# Nanobody design against the ribonuclease VapC

The target is a bacterial VapC, a ribonuclease of a family known for supplying the toxins of toxin–antitoxin systems.

Target sequence: MREKAPLLFDSHALLKLFQKEAGHEKIARMLSQAMRSSTPMYMNAINLGEIIYSTKRAFGDQKKIEVLAHVERLGFRILPVQNDLVFRAAEYKASFSMSFPDCFALASAVEHGAVLVTGDPEFRAVEHLVAIAWV

Starting nanobody (VHH): QVQLQESGGGLVQPGGSLRLSCAASGFEDENYVPYWVRQAPEKGLEWVSTILRSFNFTYYKDSVKGRFTVSRDNAKNTLYLQMNSLKPEDAAQYYCATIYLFLYIPKTYRGQGTQVTVSS

Backbone model:
């Protein structure tokens, strides 16, 4: 049995949790289970940037700080963006009809052997490349 | 049981400097997000700066960028705010605050504050 396959979250999944959208309970359960089992949890820095600007735009600085506190308290490891990740994300962008931030999430998940946690249907086109936990 | 204790406030002339300290205790772990807020007379609380341990990031309100520096000493559970080039508009009660998350519910703790006065 494979224990501790990392989880990598895109911005859509975490925003669903923070805004308590339908299905957020499943994400909360996944986080609780990962914390109890010490499963690594990752997020790409590009996707963190999406969470930051969208939260500040919609709700202001105080809510932005609260969301960042969520991310830090949950123990996410924020994956850096270096040139080789950018190049791999660009190859995915050329091959699939996905936003560029989604291509970074995909490339990061593939690189780290992580299960990609997302509710964005664009990722259906890449289920053969990465394991996906749909939320 | 969570306690935050600010110190280092005082009277300073415009252009002067002060260093605020905030000692934190009573948290179950070190996973809390410390920040500084301030309140001038007849105004609401204004966020000033935040430091995120996991990301090694600091954030500042635009009006204090380049003049204020936030830092933390994890071994002492102490948050610092170095304030340089102080202006009259920086005069306020400064509070150390933190957001501590319990089961995804944010809970905010704030100290009693320390007064910063800037006058010529």
């Amino acid at each position: 049995m494979r224990e501790k396959a990392p989880l990598l979250f895109d911005s859509h999944a975490l925003l669903k949790l923070f805004q308590k959208e339908a299905g957020h309970e499943k994400i909360a359960r996944m986080l609780s289970q990962a914390m109890r089992s010490s499963t690594p949890m990752y997020m790409n820095a590009i996707n963190l940037g999406e969470i930051i600007y969208s939260t500040k735009r919609a709700f202001g600085d105080q809510k932005k700080i609260e969301v960042l506190a969520h991310v830090e308290r949950l123990g996410f490891r924020i994956l850096p963006v270096q040139n080789d990740l950018v190049f791999r994300a660009a190859e995915y962008k050329a091959s699939f009809s996905m936003s560029f931030p989604d291509c970074f999430a995909l490339a990061s998940a593939v690189e780290h052997g992580a299960v990609l946690v997302t509710g964005d249907p664009e990722f259906r086109a890449v289920e053969h490349l990465v394991a996906i936990a749909w939320v | 049981q969570v306690q935050l204790q600010e110190s280092g406030g005082g009277l300073v002339q415009p252009g002067g400097s002060l260093r605020l300290s905030c000692a934190a205790s009573g948290f179950e772990d070190e996973n809390y997000v410390p920040y500084w807020v301030r309140q001038a007379p007849e105004k609401g609380l204004e966020w000033v700066s935040t430091i995120l341990r996991s990301f090694n990031f600091t954030y500042y309100k635009d009006s204090v960028k380049g003049r204020f520096t936030v830092s933390r000493d994890n071994a002492k559970n102490t948050l610092y705010l170095q304030m340089n080039s102080l202006k009259p508009e920086d005069a306020a009660q400064y509070y150390c605050a933190t957001i501590y998350l319990f089961l995804y519910i944010p809970k905010t703790y704030r100290g009693q504050g320390t007064q910063v006065t800037v006058s010529s």

The site is mostly helical. On the target, one stretch runs from Ala28 to Arg36 and another from Gln62 to Leu74, with Leu48 and Ile52 nearby. A loop at Gly75 and Phe76 then leads into a strand carrying Arg77 and Ile78. Residues are numbered sequentially along each chain, not by an antibody scheme. All structures and binding outcomes here are computed, not measured.

## Across the three CDRs

The first mutant, I99E in CDR3, is inferior by the score to the starting design. It replaces a branched hydrocarbon with an acid. Neither nanobody can be placed reliably on VapC, so no contact accounts for the difference, and the start remains the running best.

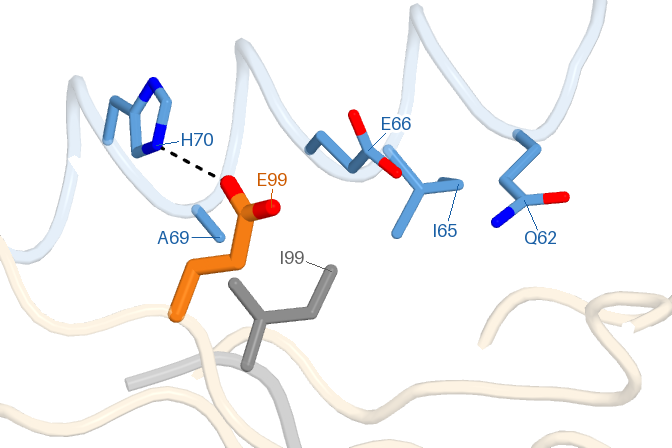
I99E beside target Ile65, Glu66 and Ala69, with the old side chain in gray, the new one in orange and target residues in blue. Throughout, dashed lines are the polar contacts of just the one model drawn; the discussion ignores those that don't recur across predictions.

Y35F in CDR1, together with Y59K in CDR2, is predicted to diminish binding. One substitution removes a hydroxyl, and the other trades an aromatic ring for a flexible, positively charged chain. The placement is still uncertain and the two effects cannot be separated. Both tyrosines stay.

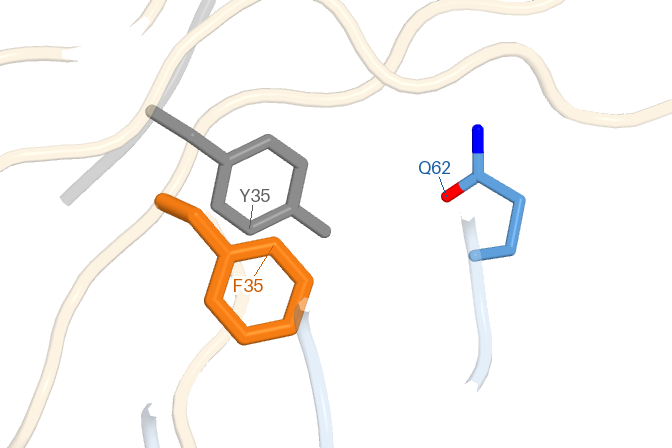
Y35F, shown with target Gln62.

With R53S in CDR2, predicted affinity is essentially unchanged. Shortening a long basic side chain to a small polar one leaves the complex as poorly defined as before, and the substitution is not kept.

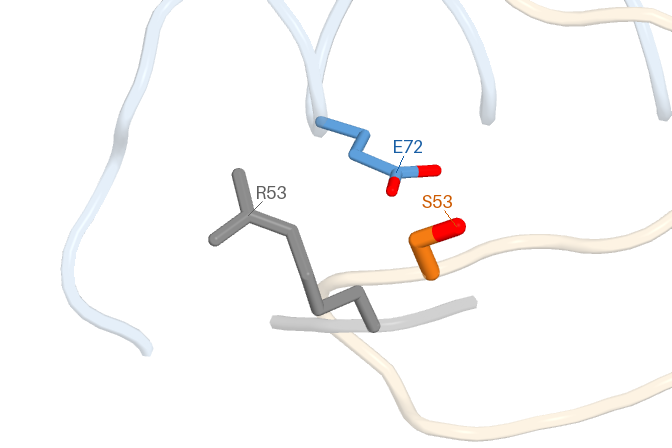
R53S and target Glu72.

The mutant combining F55L in CDR2 with Y104F in CDR3 is predicted to bind better, and it becomes the running best. A credible pose now emerges. Binder Leu55 lies against target Val71, Glu72 and Ile78, and its backbone forms a hydrogen bond with Glu72. Binder Phe104 meets target Leu74.

Both side chains suit their surroundings: leucine can fit among aliphatic neighbors, and phenylalanine offers a ring with no hydroxyl to bury. Either substitution, or both, could be responsible.

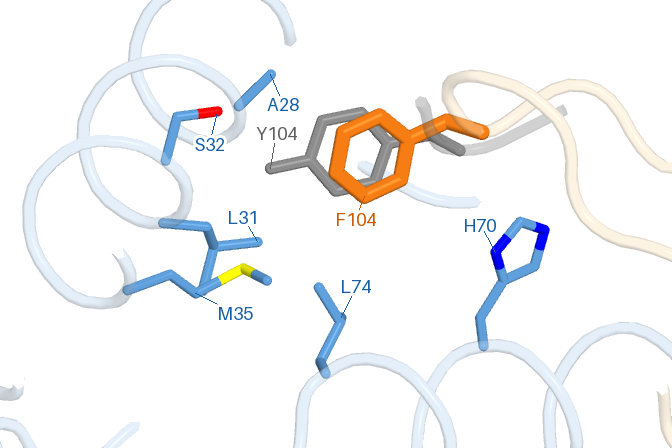
Y104F among target Ala28, Leu31, Ser32, Met35 and Leu74.

When N31D in CDR1 and I99V in CDR3 are added, the modelled interaction gets weaker. In the running best, binder Asn31 rests against target Arg73, and binder Ile99 against target Ile65 and Glu66. The mutant has no dependable pose. Aspartate might seem a natural partner for the arginine, but any such benefit does not rescue this pair, which also shortens a packing side chain. Neither substitution is kept.

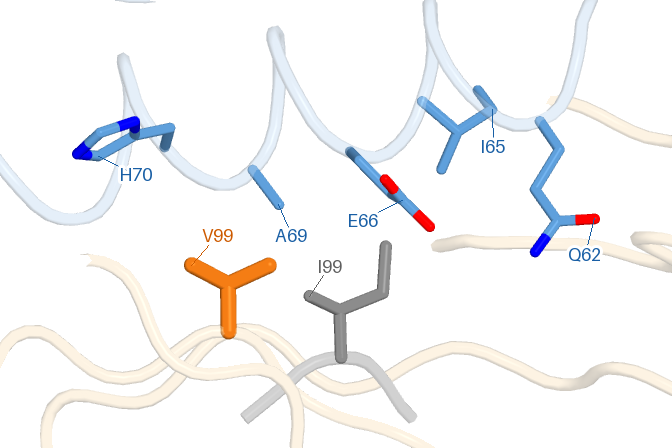
I99V near target Ile65, Glu66 and Ala69.

## Around target Glu72 and Arg73

Y32S in CDR1 with S54R in CDR2 is predicted to boost binding, and both are carried forward. Binder position 32 has no persistent contact with VapC as either residue. Binder Arg54 keeps the serine's backbone hydrogen bond and packing with target Glu72, while bringing a positive charge close to target Arg73. Elsewhere, binder Asn31 leaves Arg73 and binder Thr50 leaves target Ile65.

Lost contacts and neighboring like charges do not explain a gain, and the credit cannot be assigned to either substitution.

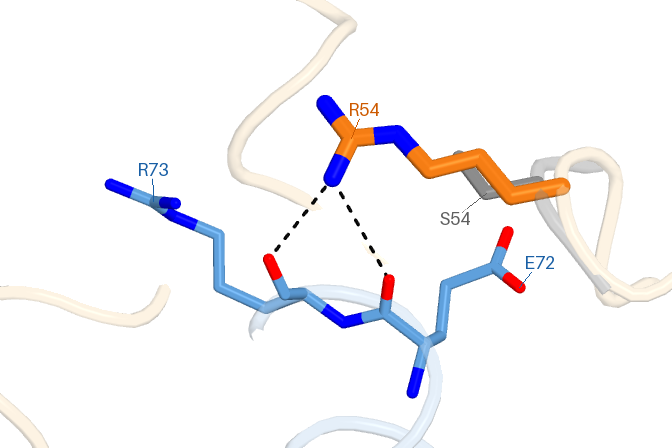
S54R with target Glu72 and Arg73.

Predicted affinity decreases sharply with L101K in CDR3. Binder Leu101 sits against target Ala69, His70 and Arg73, whereas the lysine mutant cannot be docked with any confidence. The likely cost is that of putting a charge where a hydrophobic side chain was packed, next to an arginine of the same sign. Leucine stays.

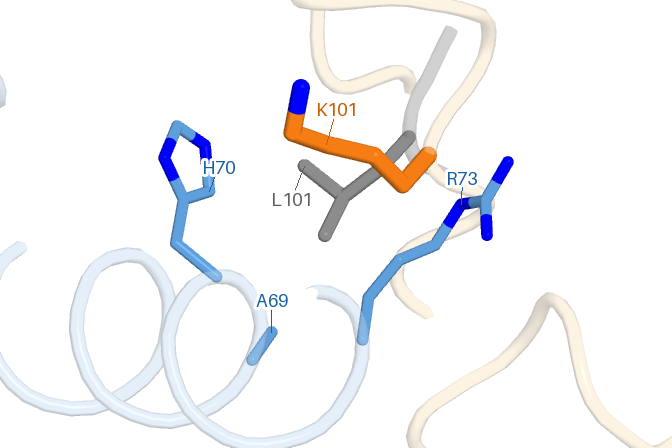
L101K next to target Ala69, His70 and Arg73.

I99E, now made on the current running best, is superior by the score and is kept. Binder Ile99 lay against target Ile65, Glu66 and Ala69. In the mutant the nanobody shifts, and Glu99 lies against target Arg73. Binder Asn31 and Val33 also gain contact with that arginine. Framework Trp47 moves from target Asp61 to Gln62, while binder Tyr35 gives up its hydrogen bond to Gln62 and its contact with Ile65.

An acid beside Arg73 is plausibly favorable, although the modelled contact is packing rather than a defined salt bridge, and the gain may belong to the whole rearrangement. The same substitution was unfavorable in the starting design, so a result obtained without a settled pose need not hold once the rest of the interface has formed.

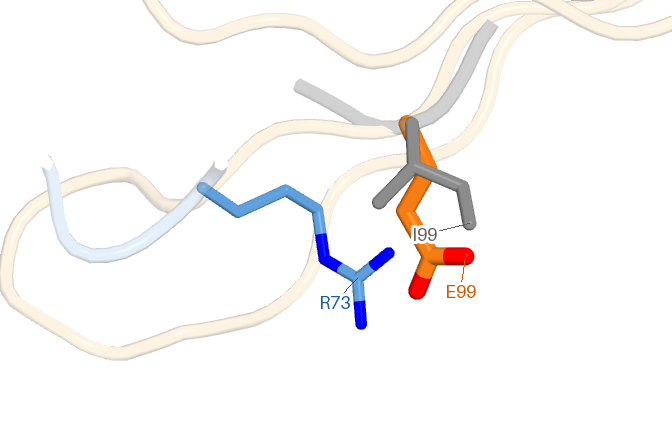
I99E and target Arg73, with the old binder superimposed on the new pose.

P34L in CDR1 is predicted to bind far worse. Neither proline nor leucine engages the target consistently here, and the contact changes appear in CDR2. Binder Leu52 loses target Ile65, and binder Arg54 loses a hydrogen bond to the backbone of target Glu72. Target Leu68 loses binder Phe57 and gains binder Tyr59. Proline restricts the backbone, so it may support a shape on which the neighboring loop depends. It is retained.

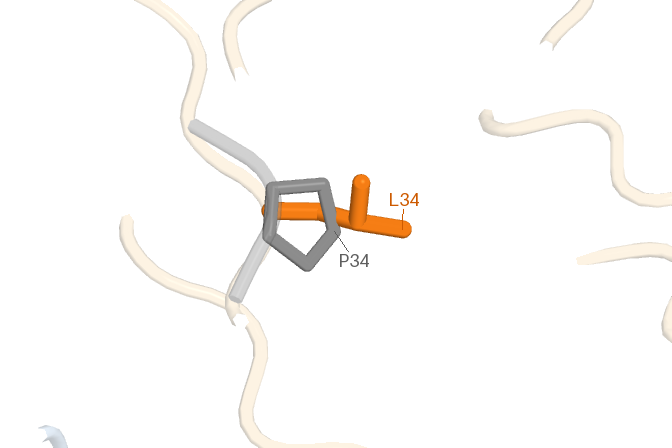
P34L in the nanobody, with no target residue near enough to be drawn.

Pairing N31K in CDR1 with L103P in CDR3 makes the modelled interaction much weaker. Binder Asn31 was packed against target Arg73, which lysine only grazes. Binder Leu103 was packed against target Arg36, whereas proline merely brushes target Ser32. Binder Tyr59 gains a hydrogen bond to target Asp61, but binder Leu52 parts from target Ile65, and binder Arg54 loses its bonds to the backbone of target Glu72 and Phe76.

Repulsion from Arg73 and a proline-constrained CDR3 are both reasonable explanations, and this mutant does not distinguish them. The running best stands.

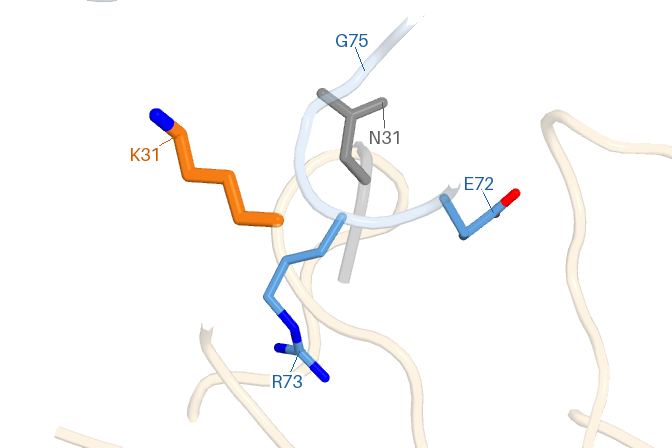
N31K alongside target Glu72, Arg73 and Gly75.

## CDR2, its neighbors and the helix face

F57L with Y59K, both in CDR2, is far inferior by the score. Binder Phe57 spans target Ile52 and Leu68, but leucine reaches only Leu68. Binder Tyr59 covers target Gln62 and Ile65, while lysine keeps Ile65 and places its charge near target Lys64. Binder Val33 also loses target Ala69, and framework Trp47 loses target Gln62 and Glu66.

Reduced coverage of a hydrophobic surface and the approach of two lysines could each contribute. Both aromatic residues remain.

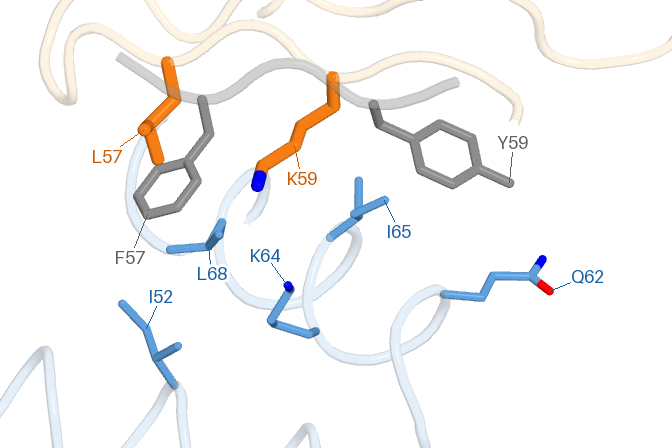
F57L and Y59K with target Ile52, Gln62, Lys64, Ile65 and Leu68.

R53S in CDR2 plus P106V in CDR3 is predicted to diminish binding greatly. Binder position 53 keeps its hydrogen bond to target Glu72, as a bond made through the backbone can. Binder Pro106 had no lasting target contact, and valine makes only a marginal one with target Arg73.

The larger changes lie elsewhere. Framework Trp47 comes away from target Gln62 and Glu66, and binder Arg54 exchanges a hydrogen bond to the backbone of target Glu72 for one to that of Gly75. This suggests that the nanobody is seated differently, and the pair is dropped.

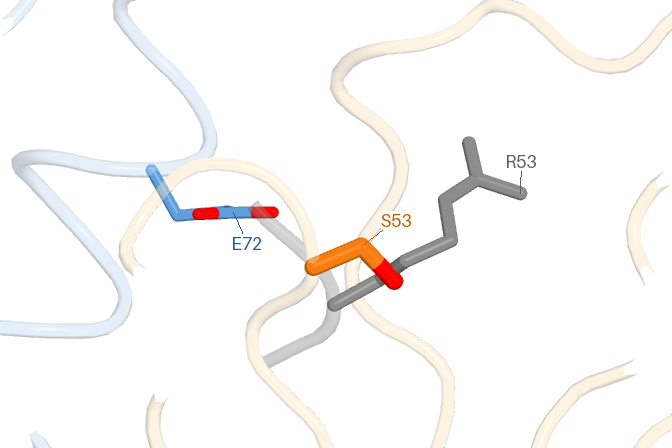
R53S, drawn with target Glu72.

For N31R in CDR1 combined with R53S, predicted affinity decreases steeply. Binder Ser53 again preserves the backbone bond to target Glu72. Binder Arg31 only skims target Met35, Arg73 and Leu74, where asparagine had packed against Arg73. Binder Arg54 gains a bond to the backbone of target Gly75, but the nanobody's Trp47 loses target Gln62 and Glu66, and its Leu52 loses target Ile65.

Like lysine, arginine at binder position 31 may be repelled by Arg73, though neither is tested alone. Charge need not be the whole story, since the mutant containing aspartate also lost ground. Asn31 and Arg53 stay in the nanobody.

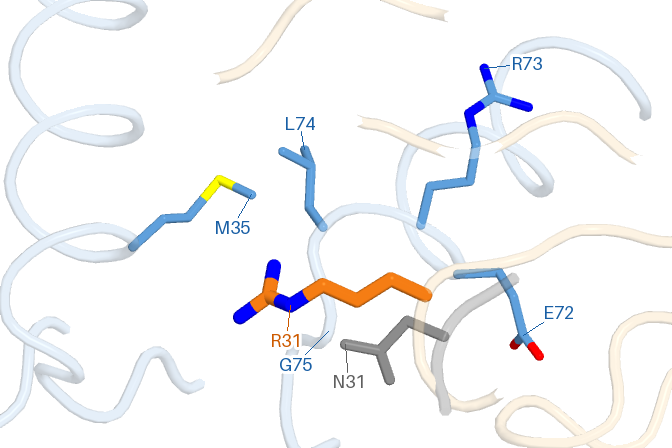
N31R near target Met35, Arg73 and Leu74.

P106V on its own is predicted to bind much worse. Valine again makes glancing contact with target Arg73, where proline had no steady partner. Framework Trp47 loses target Glu66, binder Leu52 loses target Ile65, and binder Arg54 loses its bond to the backbone of target Glu72.

This substitution is therefore enough to produce a large loss, and its earlier pairing says little about R53S. Binder Pro106 is kept, and its role is probably to hold CDR3 in shape.

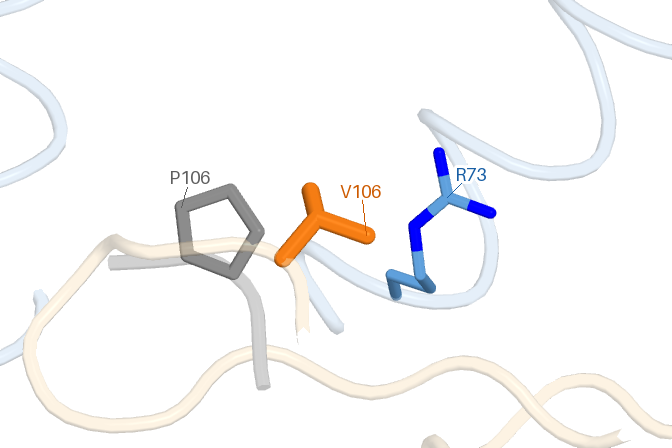
P106V with target Arg73.

The modelled interaction gets far weaker with L52M in CDR2. Binder Leu52 nestles against target Ile65, Leu68 and Ala69. Methionine keeps Leu68 and Ala69 but contacts Glu72 in place of Ile65. Framework Trp47 loses target Gln62 and Glu66, and binder Arg54 switches a hydrogen bond from the backbone of target Glu72 to that of Gly75.

Both side chains are hydrophobic and similar in size, so the branched shape of leucine seems to be what suits this surface. It stays.

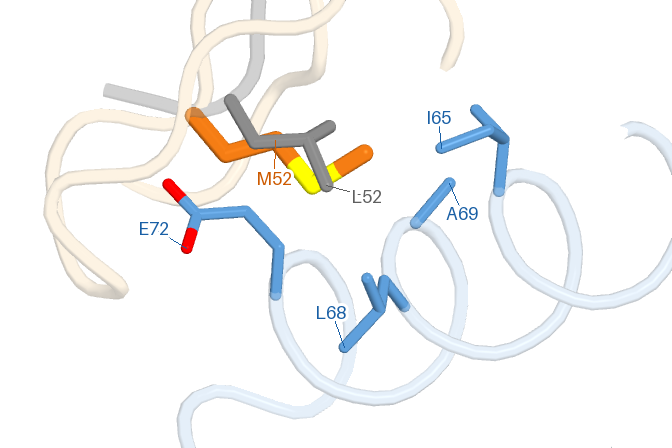
L52M against target Ile65, Leu68, Ala69 and Glu72.

## The target's Gly75 loop and Met35 patch

R54W in CDR2 with F104M in CDR3 is inferior by the score. Binder Trp54 retains its own backbone hydrogen bond and its packing with target Glu72. It lacks the arginine's bonds to the backbone of target Glu72 and Phe76, as well as the contact with Gly75. Binder Met104 touches the same target residues as phenylalanine: Ala28, Leu31, Ser32, Met35 and Leu74. Binder Leu103 gains target Met35, while framework Trp47 loses target Gln62, Ile65 and Glu66.

The missing arginine bonds are a plausible cause, but methionine may also fill its patch less well than a ring does. Neither substitution is adopted.

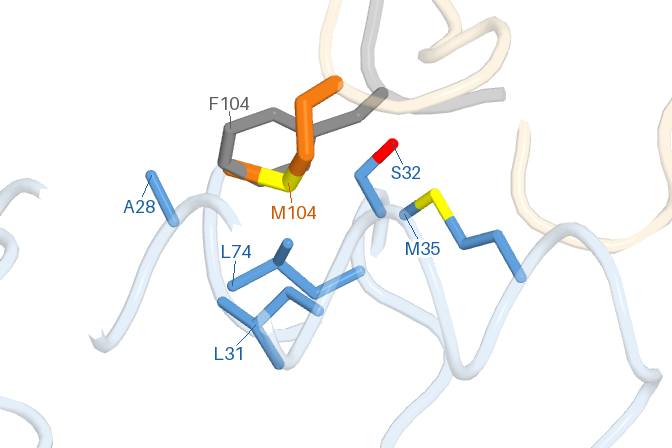
F104M among target Ala28, Leu31, Ser32, Met35 and Leu74.

## The whole interface

The best design overall carries Y32S, S54R, F55L, I99E and Y104F. It is predicted to bind far better than the start, although confidence in its modelled interface is only moderate.

Final nanobody: QVQLQESGGGLVQPGGSLRLSCAASGFEDENSVPYWVRQAPEKGLEWVSTILRRLNFTYYKDSVKGRFTVSRDNAKNTLYLQMNSLKPEDAAQYYCATEYLFLFIPKTYRGQGTQVTVSS

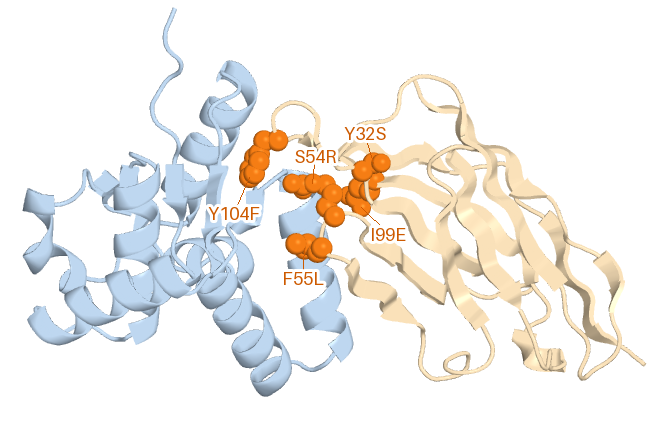
The final complex, with VapC in pale blue, the nanobody in pale orange and the side chains that differ from the start as orange spheres.

The predictions favor hydrophobic coverage of two areas. Along the target helix bearing Ile65, Leu68 and Val71, they favor binder leucines at 52 and 55, with aromatic residues at 57 and 59 and framework Trp47 alongside. Around target Met35 and Leu74, they favor binder Leu101 and Phe104, with Leu103 reaching target Arg36.

Between these areas, the favored contacts are more polar. The backbone of binder residues 53 to 55 bonds to target Glu72, and binder Arg54 also bonds to the target backbone at Glu72 and Phe76. Target Arg73 is met by the binder's neutral Asn31, small hydrophobic Val33 and acidic Glu99. The preferences at binder positions 31, 54, 55, 57, 59, 103 and 104 come from paired substitutions and are less certain individually.

The predictions argue against lysine at binder position 101 and methionine at 52, and more tentatively against positive charge at 31 or 59. They also favor keeping binder Pro34 and Pro106: neither is in steady contact with VapC, yet the single substitution tried at each brings a large loss in predicted binding.